Student: What is the target, and where does the binder sit?

Tutor: It is an acyl carrier protein from Paenibacillus. The site is a largely helical surface with adjoining loops, mixing hydrophobic and acidic side chains.

Student: Here is the target sequence: MSNTLLAEITAYIVKLTGEEGLEPSDHLFESGLLTSLDVLDMISHLENTYGVELTDEDVDIQQFGTIAGLYELVNQKSGERQRNVGV

And here is the starting design, a 73-residue minibinder: NRRRERIIRLLVIFVEQHFELLKRRIGGDPPELEEILVKEFEELIEKLKEIVPDEEVEVVREELFDVIRRVLQ

In silico complex, binder last:
């Protein structure tokens, strides 16, 4: 996991929920910390901040519902963002 | 515009999953679930009015009502 990306997503979710101390695996919608009202902001934030475009297949509450899942989604959609271990 | 339309479509897809999640958690007194879903729906519609024209809000309202009916089945 990239520490910078994970930290950025965590900080965004902390700002959105007002809840500090979240673990990457914490369930955000099941716990009631997020609702459908937050989803427009989340989609726009991810697309604007990371330059990705989400499609129907990307909208999965199991993945959107955790910080770790959002991290994985951004990495997936970035694709060839040249995350070279040797780079 | 196309970006707004796509994001709204993604929202509707997500809302159905969220409402199904709420259904599984509550375990199913239908009047209690309906009250929760309607409240979420009304708040969402108010937020949408801030970013889309009234005509689009009415289309989304109909789509979200259909979601609620499917979840409550």
């Amino acid at each position: 996991m990239s520490n910078t990306l994970l930290a950025e997503i965590t900080a965004y979710i902390v700002k959105l929920t007002g809840e500090e101390g979240l673990e990457p695996s914490d369930h955000l919608f099941e716990s009631g910390l997020l609702t459908s009202l937050d989803v427009l902001d989340m989609i726009s934030h991810l697309e604007n901040t990371y330059g990705v475009e989400l499609t129907d297949e990307d909208v999965d509450i199991q993945q959107f519902g955790t910080i770790a899942g959002l991290y994985e989604l951004v990495n997936q959609k970035s694709g060839e963002r040249q995350r070279n271990v040797g780079v | 515009n196309r970006r707004r339309e796509r994001i709204i479509r993604l929202l509707v897809i997500f809302v159905e999953q969220h409402f199904e999640l709420l259904k599984r958690r509550i375990g199913g007194d239908p009047p209690e679930l309906e009250e929760i879903l309607v409240k979420e729906f009304e708040e969402l519609i108010e937020k949408l009015k801030e970013i889309v024209p009234d005509e689009e809000v009415e289309v989304v309202r109909e789509e979200l009502f259909d979601v609620i009916r499917r979840v409550l089945q």

How do they meet?

Tutor: The binder's first helix lays Leu10 and Phe14 against hydrophobic target residues, including Val39, Ile43 and Val59, while its arginines pair with the target's Glu47 and Asp56. Its second helix covers the target's Leu37. All structures and outcomes here are computed, so experiments might show something different.

Student: Starting with that binder, does changing Ile7 to Arg and His18 to Phe help or hurt?

Tutor: It helps predicted binding, making this candidate the current lead. Arg7 keeps isoleucine's packing on the target's Ile43, and adds a salt bridge to Glu47 and hydrogen bonds to Ser44 and Asn48, while binder Arg3 lets go of Glu47 and Asn48. Phe18 gives up histidine's hydrogen bond to target Ser36 but packs there and on Phe29, Thr35 and Ile61. Either change could be responsible.

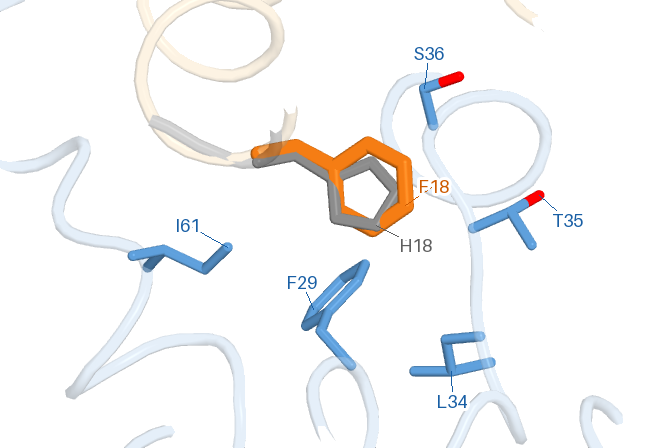
His18 to Phe near target Phe29, Thr35, Ser36 and Ile61, with the old side chain gray, the new one orange and target residues blue. These views use one predicted model apiece and draw its polar contacts as dashes; the text counts only contacts that most of the models share.

Student: Does Leu11 to Gln improve binding?

Tutor: No, the prediction is worse. Leucine rests on the target's Val39, whereas glutamine only grazes it and its neighbors. A long polar side chain probably suits this greasy spot poorly.

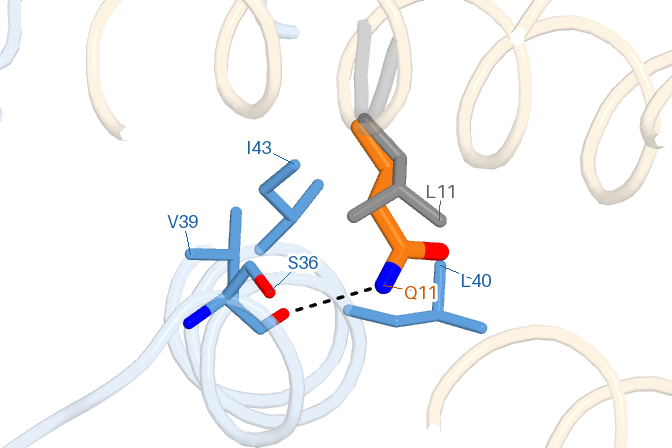
Leu11 to Gln near target Ser36, Val39, Leu40 and Ile43.

Student: Does Gln17 to Leu do anything at all?

Tutor: Not really; it is predicted to be neutral, so the current lead stays. Leucine loses glutamine's hydrogen bonds to the target backbone at Val59 and Ile61 but still packs on Ile61, which may be enough.

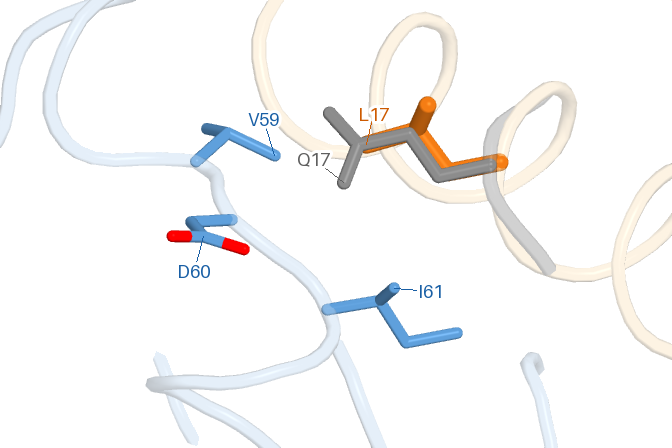
Gln17 to Leu near target Val59, Asp60 and Ile61.

Student: Do Phe14 to Met, Phe18 to Met, Leu21 to Asn and Glu40 to Ala together hurt or help?

Tutor: Neither, in the model, and none is kept. The flexible methionines cover much the same hydrophobic target surface as the rings did. Asn21 loses leucine's packing on the target's Phe29, Glu30 and Ile61, and Ala40 loses a hydrogen bond to its Ser36, without evident net cost.

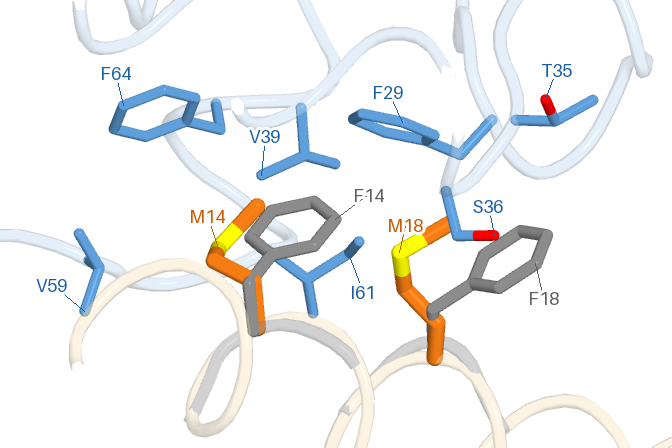
Phe14 to Met and Phe18 to Met near target Phe29, Val39, Ile61 and Phe64.

Student: Does Arg25 to Gln improve binding?

Tutor: Yes, predicted binding improves, and this becomes the current lead. Both residues hydrogen-bond to the backbone of the target's Glu30, and only arginine also packs against it, so the contacts don't explain the gain.

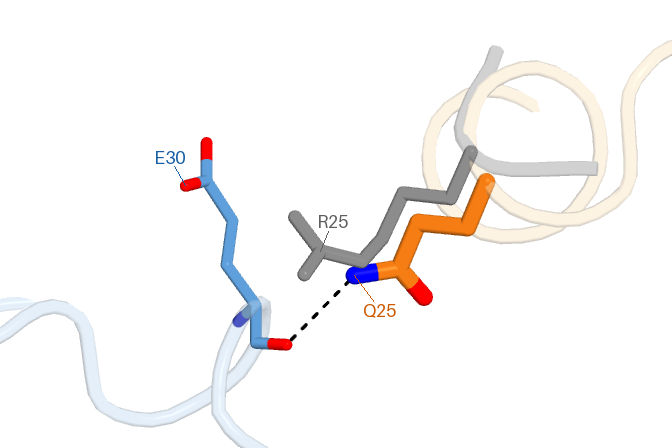
Arg25 to Gln beside target Glu30.

Student: Does Leu11 to Thr have any effect?

Tutor: Hardly any is predicted, so Leu11 stays. Threonine still packs on the target's Val39, which glutamine failed to do. That contact may matter more than size.

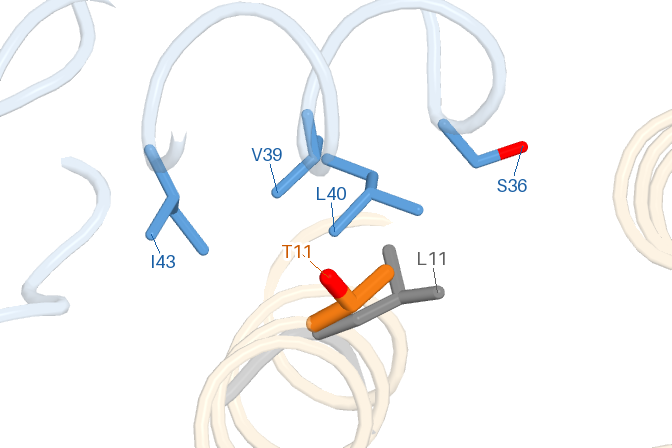
Leu11 to Thr near target Ser36, Val39, Leu40 and Ile43.

Student: Does Val15 to Lys with Gln17 to Asn help or hurt?

Tutor: It hurts predicted binding badly. Lys15 hydrogen-bonds to the target's Ser36, which valine only brushed, but binder Phe18 loses its packing on Thr35 and Ser36. The shorter Asn17 loses glutamine's backbone hydrogen bonds and its packing on target Asp60 and Ile61. Either disturbance could be costly.

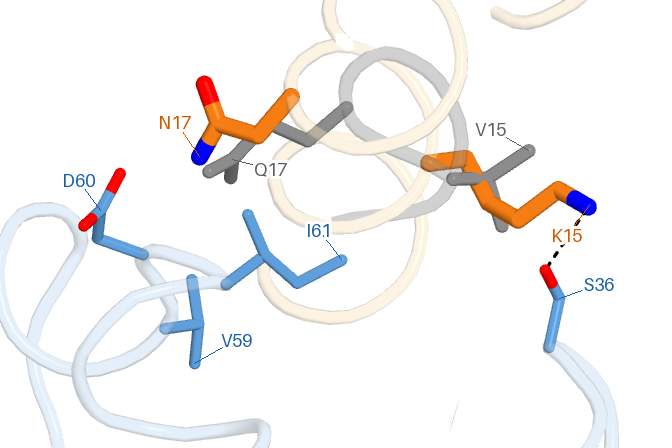
Gln17 to Asn and Val15 to Lys near target Ser36, Val59, Asp60 and Ile61.

Student: Do Arg6 to Ala and Leu44 to Ile improve binding?

Tutor: No, modelled binding gets worse. Alanine gives up arginine's salt bridge to the target's Glu47, packing on Glu53 and hydrogen bond to the Leu54 backbone, although binder Arg3 steps in at both glutamates. Ile44 contacts target Ser36 instead of Leu37, so both changes remove something.

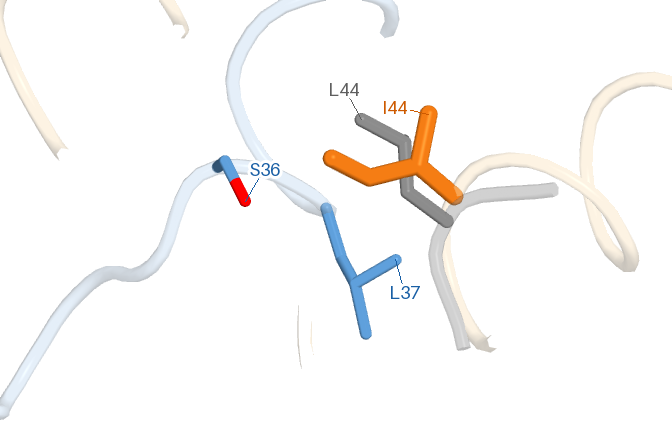
Leu44 to Ile near target Ser36 and Leu37.

Student: Do Leu11 to Thr, Phe14 to Ile, Lys47 to Met and Val60 to Ala do anything together?

Tutor: Yes, they strengthen predicted binding, and all four enter the current lead. Thr11 stays on the target's Val39. Ile14 keeps Val39, Val59 and Phe64 but loses the ring's reach to Phe29 and Ile61. Met47 trades lysine's backbone hydrogen bond for packing on target Leu37, a plausible hydrophobic match. Position 60 has no lasting target contact either way. Thr11 was neutral alone, and the others cannot be separated.

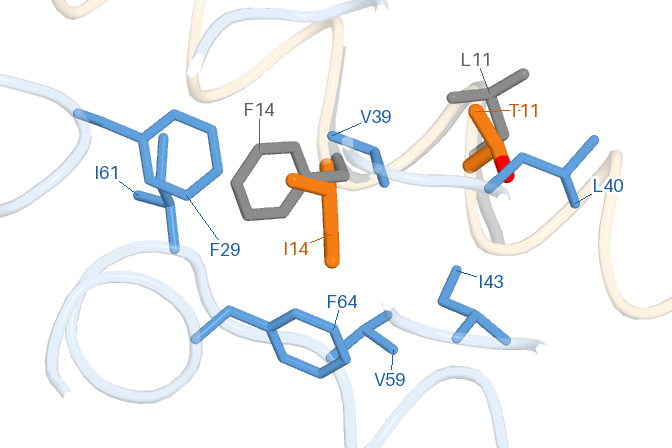
Phe14 to Ile and Leu11 to Thr near target Phe29, Val39, Val59 and Phe64.

Student: Do Ile14 to Leu, Phe18 to Glu, Ile45 to Val and Phe65 to Glu hurt or help?

Tutor: Neither, by prediction, so the current lead stands. Leu14 additionally reaches the target's Ile43, Asp60 and Ile61, while Glu18 retains only Phe29 from the ring's partners. Gain and loss may cancel. Binder positions 45 and 65 stay off the interface.

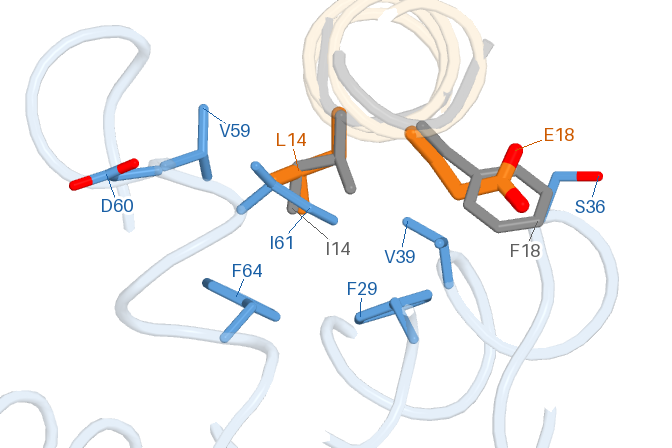
Ile14 to Leu and Phe18 to Glu near target Phe29, Val39, Val59 and Ile61.

Student: Do Arg6 to Leu, Ile14 to Trp, Leu21 to Asn and Leu48 to Ile improve binding?

Tutor: No, it is predicted to be far worse. Leu6 loses all of arginine's contacts, Asn21 leaves the target's Glu30, and Ile48 loses a faint touch on Leu40. Trp14 touches more of the target than isoleucine, yet binder Arg9 loses its salt bridge to Asp56. The large ring may displace the helix, though it isn't tested alone.

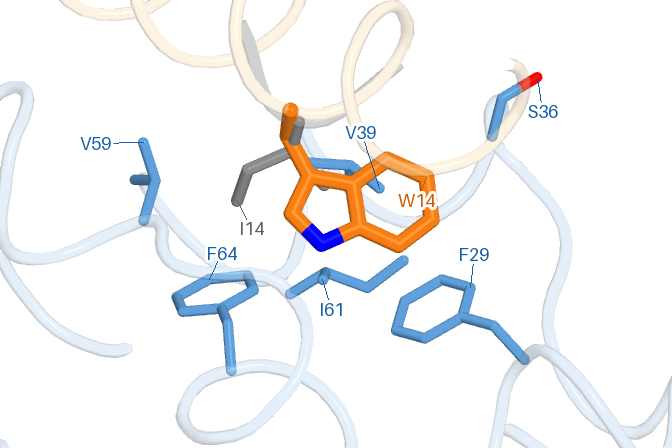
Ile14 to Trp near target Phe29, Val39, Val59, Ile61 and Phe64.

Student: Do Arg6 to Gln and Gln17 to Asn affect binding at all?

Tutor: Yes, they weaken it in the model. Asn17 packs on the target's Ile61 but loses the backbone hydrogen bond. Uncharged Gln6 holds none of arginine's partners, and binder Arg3 takes them over. That backup has not rescued any candidate lacking Arg6, though each carries other changes too.

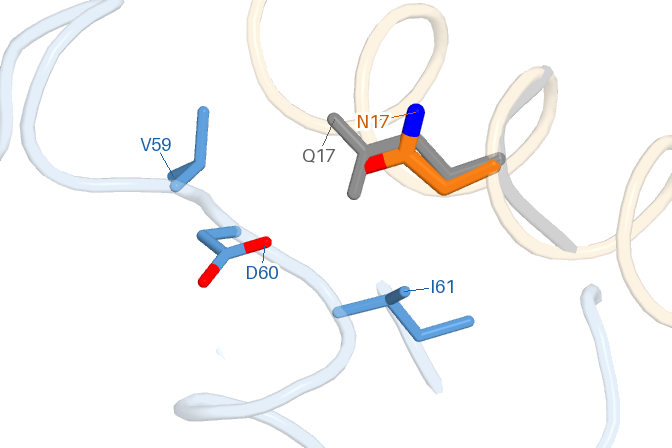
Gln17 to Asn near target Val59, Asp60 and Ile61.

Student: Does Gln17 to Tyr help or hurt?

Tutor: It hurts, with a large predicted drop. Tyrosine packs on the target's Asp60 and Ile61 without the backbone hydrogen bond. Leucine lost that bond harmlessly, so bulk is the likelier problem: binder Ile13 also loses target Val59, and binder Phe18 loses Ile61.

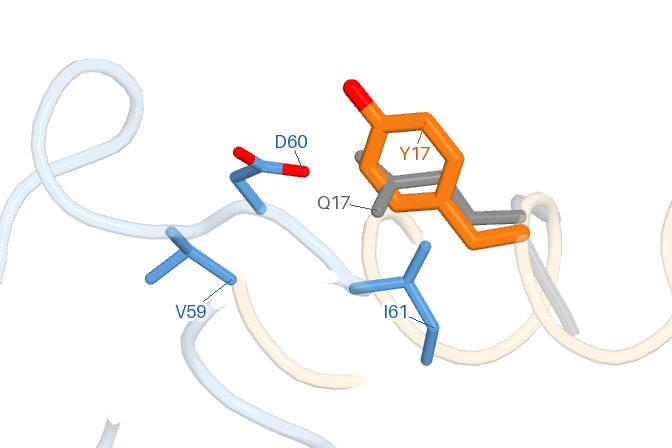
Gln17 to Tyr near target Val59, Asp60 and Ile61.

Student: Does Glu43 to His improve binding?

Tutor: No, the prediction is roughly neutral, and Glu43 stays. Both side chains lean on the target's Leu37, suggesting this contact doesn't depend on charge.

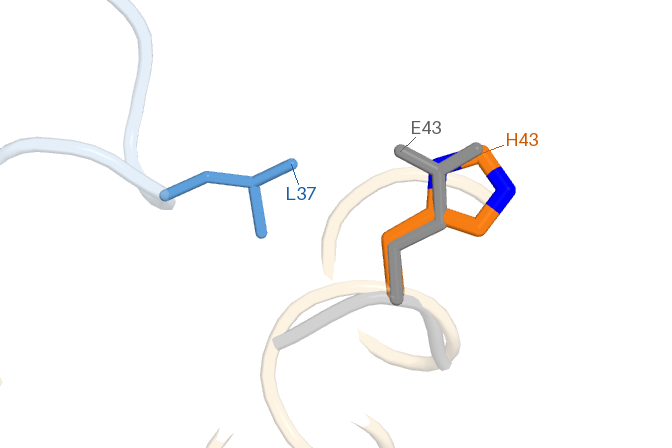
Glu43 to His beside target Leu37.

Student: Do Ile14 to Val, Gln17 to Ser, Leu21 to His and Glu40 to Leu make any difference?

Tutor: Yes, they greatly weaken predicted binding. Val14 keeps isoleucine's partners, Ser17 keeps the hydrogen bond to the target's Ile61 backbone, and His21 adds one to Glu30. However, Leu40 loses the bond to target Ser36, and binder Phe18 slips off Thr35 and Ser36. The smaller side chains may fill the interface less well, but no single cause stands out.

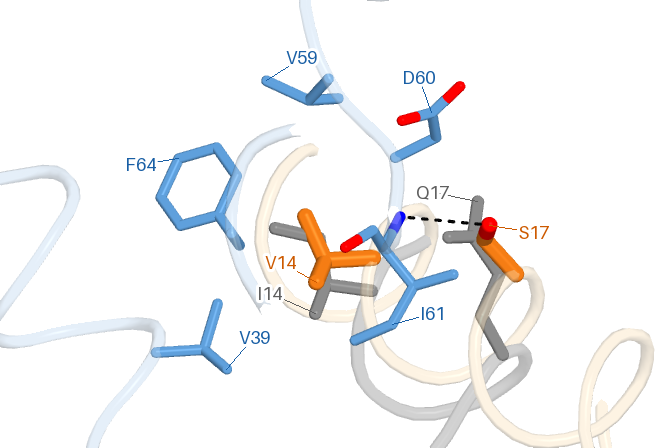
Ile14 to Val and Gln17 to Ser near target Val39, Val59, Ile61 and Phe64.

Student: Do Val15 to Phe, Phe18 to Val, Leu21 to Gln and Glu43 to Pro hurt or help?

Tutor: They hurt computed binding severely. Phe15 and Pro43 keep their contacts with the target's Ser36 and Leu37, respectively, but Val18 loses Thr35 and Ser36, and Gln21 only skims Glu30. Proline may also distort the second helix, which would fit binder Leu44 leaving target Leu37.

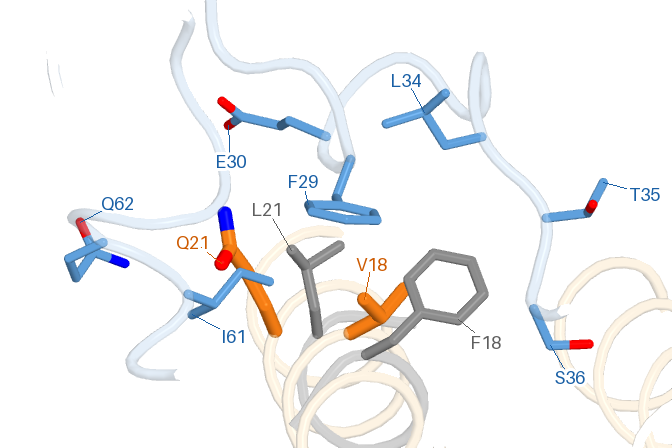
Phe18 to Val and Leu21 to Gln near target Phe29, Glu30, Thr35, Ser36 and Ile61.

Student: Do Ile14 to Met and Glu40 to Tyr improve binding?

Tutor: No, predicted binding is about the same, so neither is kept. Met14 extends to the target's Phe29 and Ile61, while Tyr40 swaps the Ser36 hydrogen bond for packing on Thr35. Binder Met47 loses target Leu37, perhaps offsetting any gain.

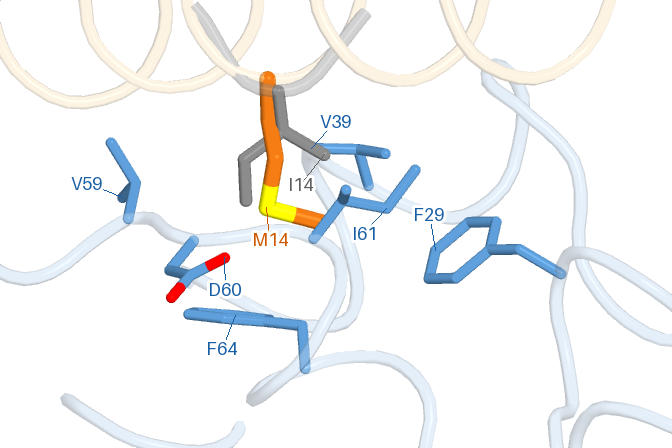
Ile14 to Met near target Phe29, Val39, Val59, Ile61 and Phe64.

Student: Do Arg7 to Met, Leu10 to Val, Leu21 to Asn and Met47 to Asp change binding at all?

Tutor: Yes, it is predicted to be much weaker. Met7 abandons arginine's salt bridge and hydrogen bonds, packing only on the target's Leu40. The shorter Val10 keeps Ile43 and Val59 but loses Leu54, Thr55 and Asp56. Asn21 leaves target Glu30, and Asp47 sets a charge against hydrophobic Leu37. The losses at 7 and 10 look most serious, but that is an inference.

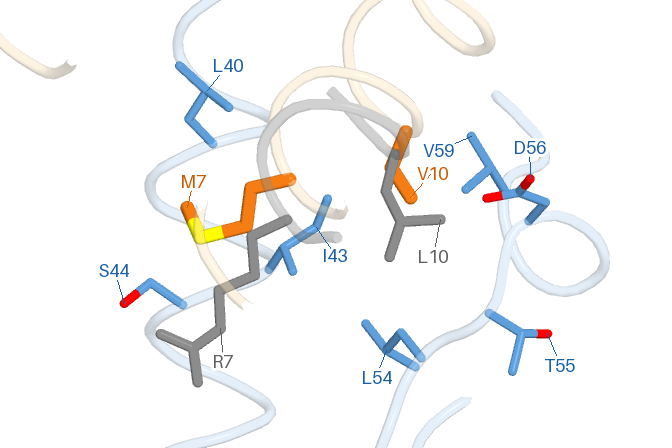
Leu10 to Val and Arg7 to Met near target Leu40, Ile43, Ser44, Leu54 and Val59.

Student: Which design comes out best overall?

Tutor: The current lead, carrying Arg7, Thr11, Ile14, Phe18, Gln25, Met47 and Ala60. It is predicted to bind far better than the start, with a confidently modelled interface.

Its sequence is: NRRRERRIRLTVIIVEQFFELLKRQIGGDPPELEEILVKEFEELIEMLKEIVPDEEVEVAREELFDVIRRVLQ

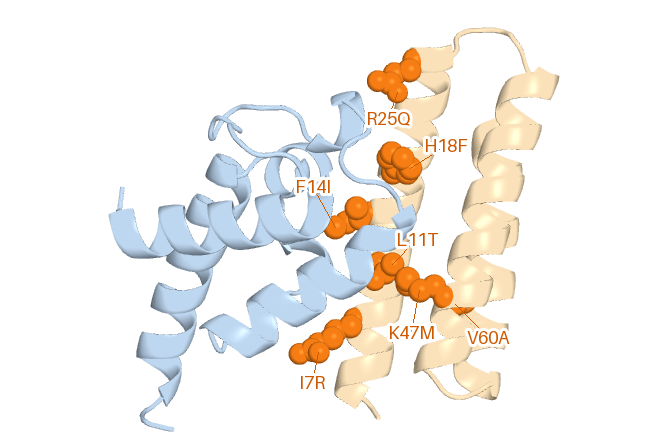
The final complex, with the target pale blue, the binder pale orange and side chains that differ from the start as orange spheres.

Student: So what does this target want from a binder?

Tutor: The predictions favor a helix with arginines at 6, 7 and 9 facing the target's acidic Glu47 and Asp56, beside a hydrophobic center. There, they favor leucine at 10, leucine or threonine at 11 against target Val39, and a medium-sized hydrophobic residue at 14 against Val39, Val59 and Phe64.

Further along, they favor glutamine or leucine at 17 against target Ile61, and glutamine over arginine at 25. The best design also has phenylalanine at 18, where some combinations tolerate alternatives, and Leu44 and Met47 over target Leu37. Binder positions 40 and 43 look more forgiving.

The clearest things to avoid are glutamine at 11 and tyrosine at 17. On evidence from combined changes only, the predictions also disfavor removing Arg6 or Arg7, shortening Leu10 or Gln17, tryptophan or valine at 14, and proline in the second helix.